# Side-chain swaps in a minibinder against a Lactobacillus DUF1149 protein

The target, a DUF1149 family protein from Lactobacillus: MDFERQTPVTVQAFHYDLVDEDTEPKSDVRTGIQKLDVSQDDEHSEENGSYYDVAVFYDVVPAPSEFRVSGTIHQVVQLKDYHGDGSDISSADWQLLSRPLVEYIETLTYEVTQVTFDQPVNLNFKANF

The starting minibinder, 88 residues long: SKRVFLVLAGADDPEIKRAIRIVEELIREEKEDFIAIINFEEPDEEEVRRVKEAVEELKKRHDVKPEYRYSGENLVVKLTVRLPPGHQ

A model of the two together, with the target as the first chain:
């Protein structure tokens, strides 16, 4: 499906914490979509498709357990010629919609770990969507 | 509008358990009713049976309505989740 990104990728929350080596590793990454209500008096016409908030929620402790990154990142998109609730969007289109959000989480983690561990960590979320 | 979540999962027992755990975490954290779409990758007949059993167990603990369909060889489970009154 065709879509247009309406906003930059926006980080609502990014948390970085050191954790004990006894901490259970986890990779909790969830993608959600929510249809936005747009007033017809707004400059955002729905003639070409409805507007959606695409969000990624993450809470990750990569093995071996040394740190935790968690938070929320989102972006508003217009889904061309689409007005549904999002429940019938293909997994391939979900991946395309979420890709820049996931990449930004990877970038933030890389940059932070580069200065906290002297060795940057590159997360790989492709298998977890 | 309800938020719709996607969960991608393999079809073996650890993956089925992980997918159910994610839905239960959503139930604890969400403030409004939601939809969870679980895409189980290429399950065989026994794995489909185990998915359905796991969903029936989930229904015993939570107000969840499942709908099953196929997308190619993948089993897609749409869970419509209703949260209890006064949740959060």
């Amino acid at each position: 499906m065709d879509f247009e990104r309406q906003t930059p990728v926006t980080v609502q929350a990014f948390h970085y914490d050191l954790v004990d080596e006894d901490t259970e590793p986890k990779s909790d990454v969830r993608t959600g979509i929510q249809k936005l209500d747009v007033s017809q008096d707004d400059e955002h016409s729905e003639e070409n498709g409805s507007y959606y908030d695409v969000a990624v929620f993450y809470d990750v402790v990569p093995a071996p357990s040394e740190f935790r990154v968690s938070g929320t990142i989102h972006q508003v998109v217009q889904l061309k010629d689409y007005h549904g609730d999002g429940s019938d969007i293909s997994s391939a289109d979900w991946q395309l919609l979420s890709r820049p959000l996931v990449e930004y989480i990877e970038t933030l983690t890389y940059e932070v770990t580069q200065v906290t561990f002297d060795q940057p960590v590159n997360l790989n979320f492709k298998a977890n969507f | 509008s309800k938020r719709v979540f996607l969960v991608l999962a393999g079809a073996d027992d650890p993956e089925i358990k992980r997918a159910i755990r994610i839905v239960e975490e959503l139930i604890r954290e969400e403030k409004e009713d939601f939809i969870a779409i679980i895409n189980f990758e290429e399950p065989d007949e026994e794995e489909v049976r185990r998915v359905k059993e796991a969903v029936e167990e989930l229904k015993k603990r939570h107000d969840v309505k499942p709908e099953y369909r196929y997308s190619g060889e993948n089993l897609v489970v749409k869970l419509t989740v209703r949260l209890p009154p006064g949740h959060q």

The binder's first strand paired with a target strand, Val4 and Leu6 making backbone hydrogen bonds to the target's Ile33 and Thr31. The binder's first helix lay over target Asp28 and Arg30, while its sheet met the target loop around Ser87 and the helical residues Ser91 and Trp94. All structures and effects on binding here were computed, not measured.

## 1. Phe5Arg

The predicted effect of Phe5Arg on binding was severely detrimental. Phe5, on the pairing strand, had rested against the target's Gly32 and Phe57, and with arginine no reliable complex emerged. A glycine beside an aromatic ring makes a flat, nonpolar patch, probably a poor place to bury a charge. Phe5 stayed.

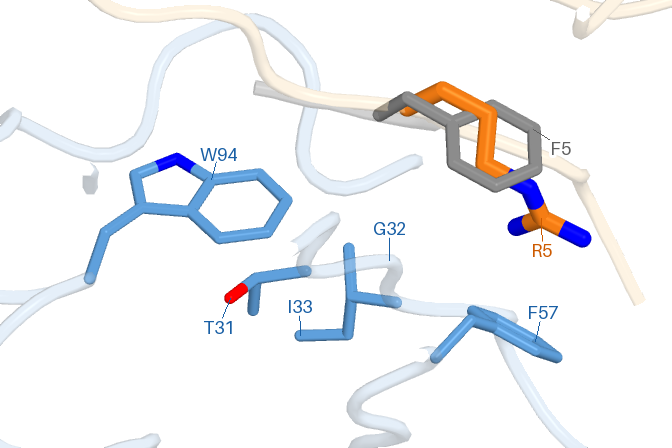
Phe5Arg laid onto the earlier pose near target Gly32 and Phe57, with the old side chain gray, the new one orange and target residues blue. Throughout, dashed lines are the polar contacts of just the one model drawn; the text goes by what most predictions agree on, which may be fewer bonds.

## 2. Leu8Met

With Leu8Met, the binder was predicted to bind about equally well. Leu8, further along the first strand, had leaned on target Phe129, whereas methionine only grazed Asn128 and Phe129. That contact seemed to matter little, and leucine was retained.

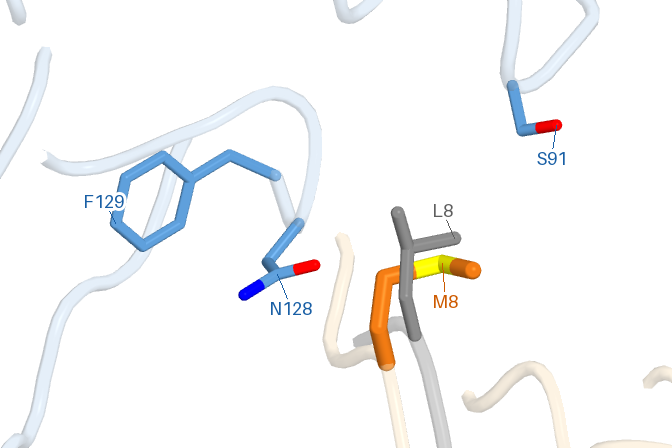
Leu8Met beside target Ser91, Asn128 and Phe129.

## 3. Phe5Tyr

Swapping in Phe5Tyr left modelled binding much like that of the working design. Tyrosine kept the contact with target Phe57, though not with Gly32. Set beside the arginine result, this suggested that a ring against Phe57 was what counted. The swap was not kept.

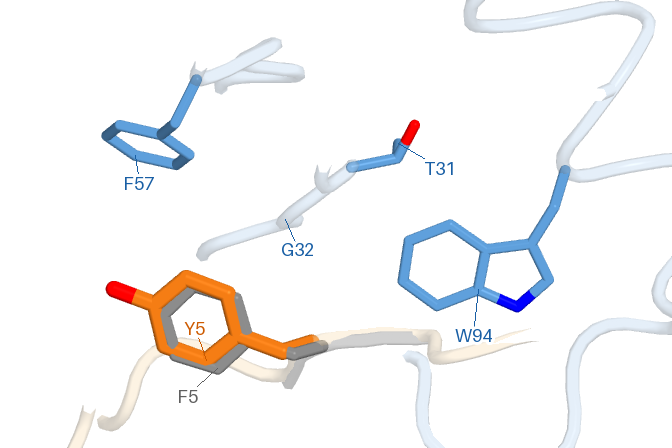
Phe5Tyr with target Thr31, Gly32, Phe57 and Trp94.

## 4. Leu6Phe

Predicted binding under Leu6Phe was improved. Like leucine, phenylalanine held the backbone bond to target Thr31 and sat against Ser91 and Trp94, so the larger ring may simply have filled that space better. Elsewhere, binder Ser1 and Arg18 gained hydrogen bonds to the target backbone at Lys35 and Ser27, and Val4 reached target Asp85. This became the working design.

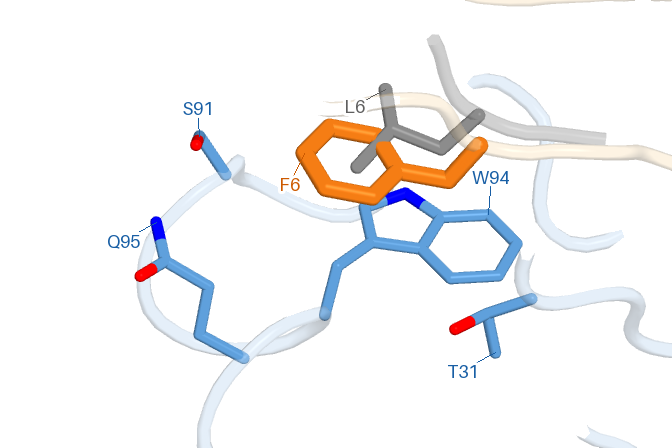
Leu6Phe among target Thr31, Ser91, Trp94 and Gln95.

## 5. Val4Ile + Arg18Phe

The computed effect of Val4Ile + Arg18Phe was detrimental. Isoleucine kept valine's contacts with the target loop and Trp94 and added packing against Ile33. On the binder's helix, phenylalanine lost arginine's hydrogen bond to the target's Ser27 backbone and only brushed the surface. Either that loss or crowding at position 4 could have been responsible, and both swaps were dropped.

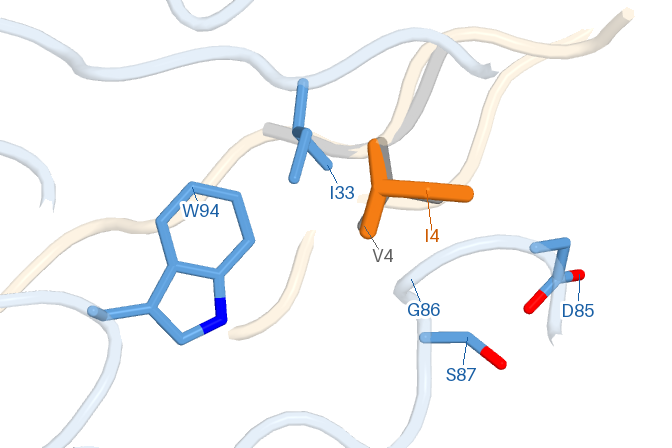
Val4Ile with target Ile33, Asp85, Gly86, Ser87 and Trp94.

## 6. Phe6Tyr

With Phe6Tyr made, the binder was expected to bind about as well as before. The ring kept its contacts, and both Tyr6 and binder Asn39 formed hydrogen bonds to target Ser91, while Val4 lost target Asp85. New hydrogen bonds often just replace those made to water, which may explain the tie. Phe6 remained.

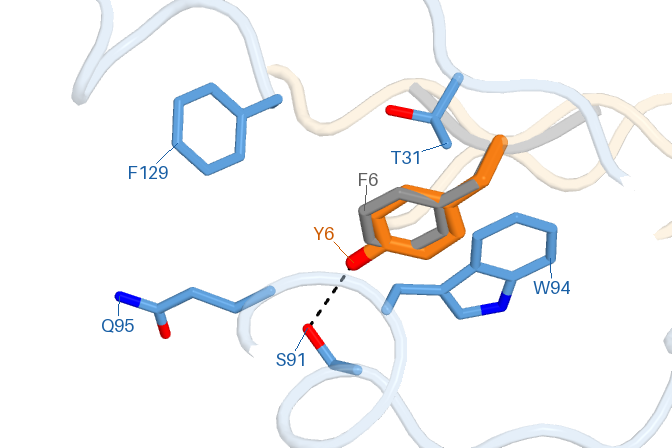
Phe6Tyr near target Thr31, Ser91 and Trp94.

## 7. Ile37Trp

Swapping in Ile37Trp gave a far weaker predicted binder. Ile37, on the second strand, had sat against target Ser87, and with tryptophan the binder could not be placed with confidence. The indole was probably too bulky to fit against that loop, and the swap was discarded.

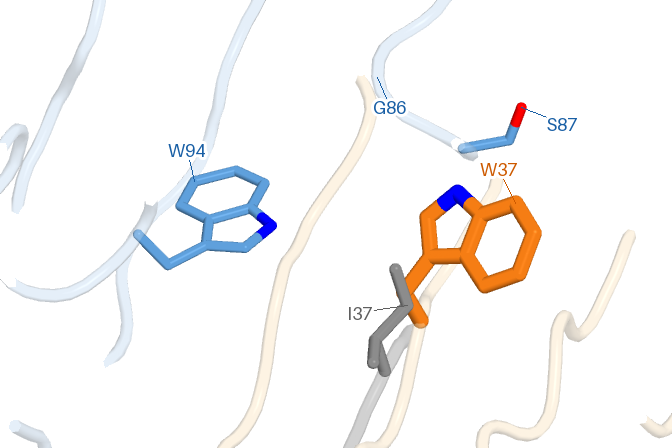
Ile37Trp with target Gly86, Ser87 and Trp94.

## 8. Asn39Phe

Modelled binding under Asn39Phe was impaired. Asn39, also on the second strand, had scarcely reached target Ser91. The ring did pack there, and binder Glu25 gained a salt bridge to target Arg30. However, Val4 lost target Asp85 and Trp94, and Ser1 its bond to the Lys35 backbone, as though the added bulk had shifted the pairing strand. Asparagine stayed.

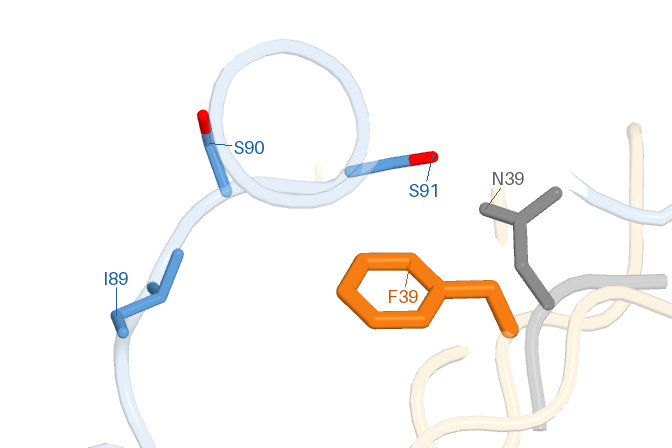
Asn39Phe beside target Ile89, Ser90 and Ser91.

## 9. His87Asn

The predicted effect of His87Asn was neutral. Neither side chain, in the binder's C-terminal loop, made lasting contact with the target. Binder Arg3 stopped packing against target Gln34 at no evident cost, and the working design was unchanged.

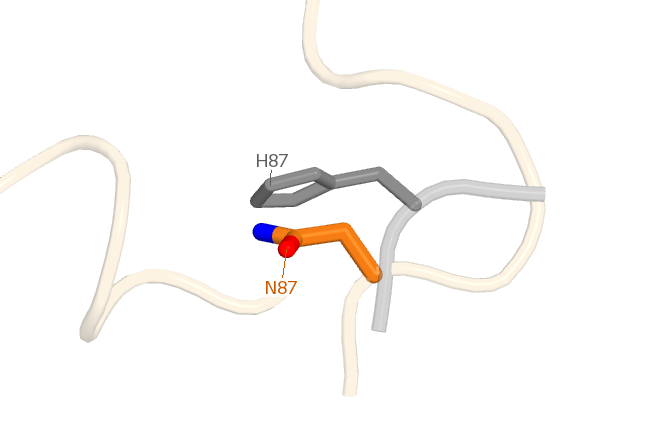
His87Asn, with no target residue near enough to draw.

## 10. Ser71Glu

With Ser71Glu, the binder was predicted to bind better. Serine, on the third strand, had made no lasting contact, but glutamate lay against target Ser90 and hydrogen-bonded to both the backbone and side chain of Ser91. That residue begins a helix, where free backbone amides generally welcome a carboxylate. Binder Asn39 also engaged Ser91, and Ile37 reached target Trp94. The swap was carried forward.

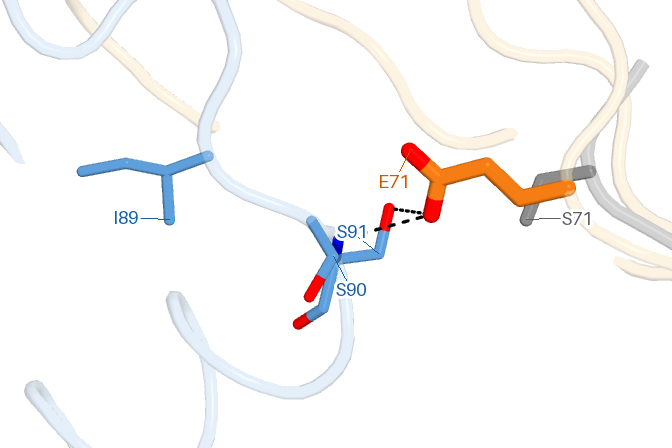
Ser71Glu beside target Ile89, Ser90 and Ser91.

## 11. Asn39Ala

After Asn39Ala, the binder ended up level with the working design in predicted binding. Alanine gave up the hydrogen bond and most of the contact with target Ser91, and Ile37 slipped off target Trp94. Asparagine's bond therefore looked dispensable, although Asn39 was retained.

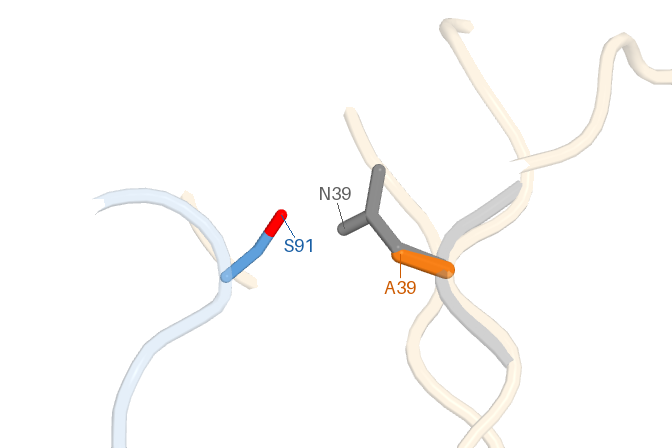
Asn39Ala next to target Ser91.

## 12. Glu71Leu

Computed binding under Glu71Leu was greatly impaired. Leucine's side chain cannot accept hydrogen bonds, and it kept none of glutamate's hold on target Ser90 and Ser91. Binder Arg18, Ile22 and Ile37 lost contacts too. Since serine had also failed to engage, the position appeared to need both reach and polarity. Glu71 stayed.

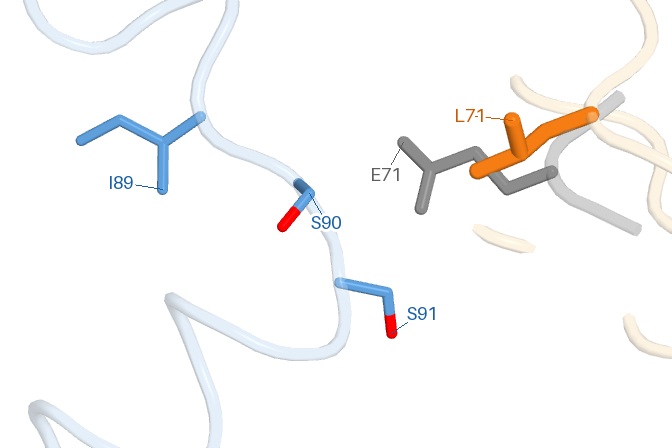
Glu71Leu with target Ile89, Ser90 and Ser91.

## 13. Val7Glu + Leu8Tyr

The modelled effect of Val7Glu + Leu8Tyr, both on the first strand, was neutral. Glutamate settled against target Arg30, which valine had only skimmed, and tyrosine kept target Phe129 while bonding to the Ser91 backbone. Against that, binder Arg21 came near the like-charged target Lys26, and Phe5, Arg18 and Ile37 lost contacts. Gains and losses may have cancelled, and neither swap was kept.

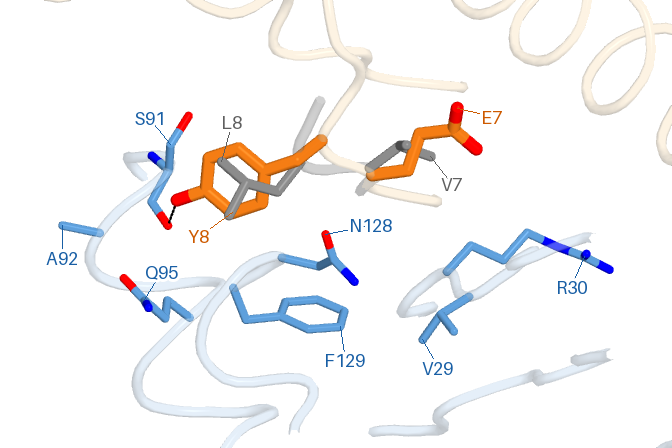
Val7Glu + Leu8Tyr near target Val29, Arg30, Ser91 and Phe129.

## 14. Leu26Ile

With Leu26Ile, the binder was expected to bind better. Both isomers lay against target Arg30 from the binder's helix, and the only other change was that Ile37 lost target Trp94. The contacts did not explain the gain, but Ile26 joined the working design.

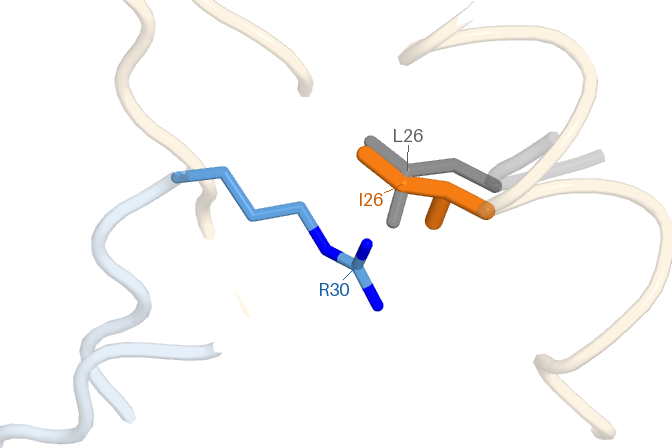
Leu26Ile beside target Arg30.

## 15. Glu25Thr + Ile37Leu

Swapping in Glu25Thr + Ile37Leu produced a stronger predicted binder. On the helix, threonine removed a negative charge close to target Asp28. Leucine kept target Ser87 and also reached Trp94. Binder Arg69 gained a hydrogen bond to the Ser87 backbone, while Val4 lost target Gly86 and Arg21 its salt bridge to Asp28. Less repulsion, better packing or both may have helped; neither swap was tested alone, and they went forward together.

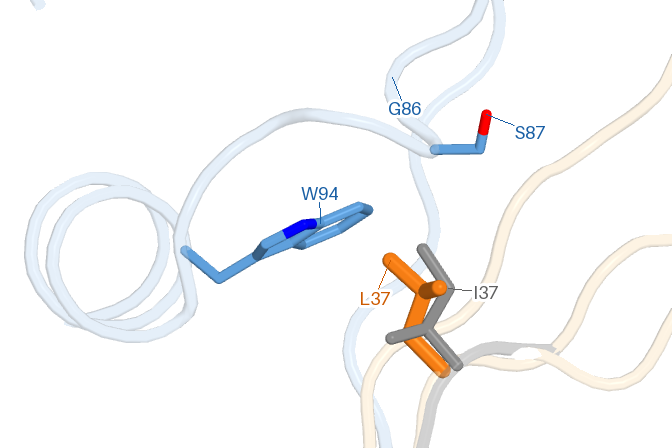
Ile37Leu with target Gly86, Ser87 and Trp94.

## 16. Arg69Ala

Predicted binding under Arg69Ala was preserved. Trimming this third-strand residue removed its bond to the target's Ser87 backbone, and Glu71 stopped packing against target Ser90. Meanwhile, Val4 regained target Gly86 and Arg21 its salt bridge to Asp28. The arginine's bond seemed minor or readily compensated, and the working design stood.

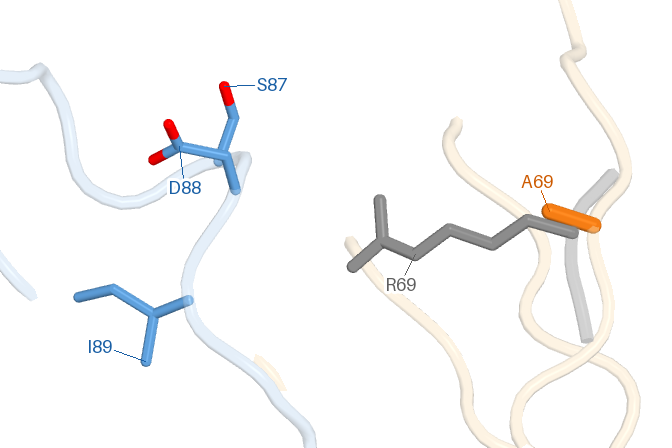
Arg69Ala near target Ser87, Asp88 and Ile89.

## The final design and what the target wants

The best was design 15, carrying Leu6Phe + Glu25Thr + Leu26Ile + Ile37Leu + Ser71Glu. It was predicted to bind far better than the start, with a confidently modelled interface.

Its sequence: SKRVFFVLAGADDPEIKRAIRIVETIIREEKEDFIALINFEEPDEEEVRRVKEAVEELKKRHDVKPEYRYEGENLVVKLTVRLPPGHQ

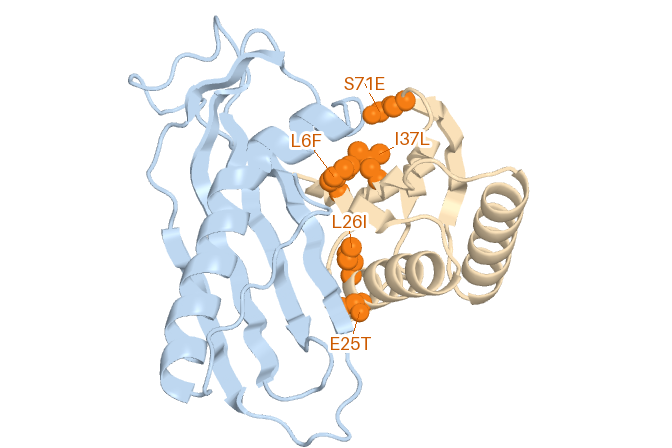
The whole final complex, target pale blue and binder pale orange, with side chains that differ from the start as orange spheres.

The predictions favored a binder strand paired with target Thr31 and Ile33, bearing valine at position 4, an aromatic ring at 5 against target Phe57, and another at 6 against Ser91 and Trp94. Phenylalanine and tyrosine served about equally at both ring positions. The key polar contact was glutamate at binder position 71, reaching the start of the target helix at Ser91.

On the binder's helix they favored isoleucine at 26 against target Arg30, whose salt bridge to binder Glu29 was never tested. Uncharged threonine at 25 near target Asp28 and leucine at 37 against Ser87 and Trp94 were favored as a pair.

They disfavored arginine at binder position 5, leucine at 71, bulky rings at 37 or 39, and Val4Ile + Arg18Phe together. Positions 7, 8, 69 and 87 tolerated the swaps tried, and the side-chain hydrogen bonds from 6, 39 and 69 added little to predicted binding.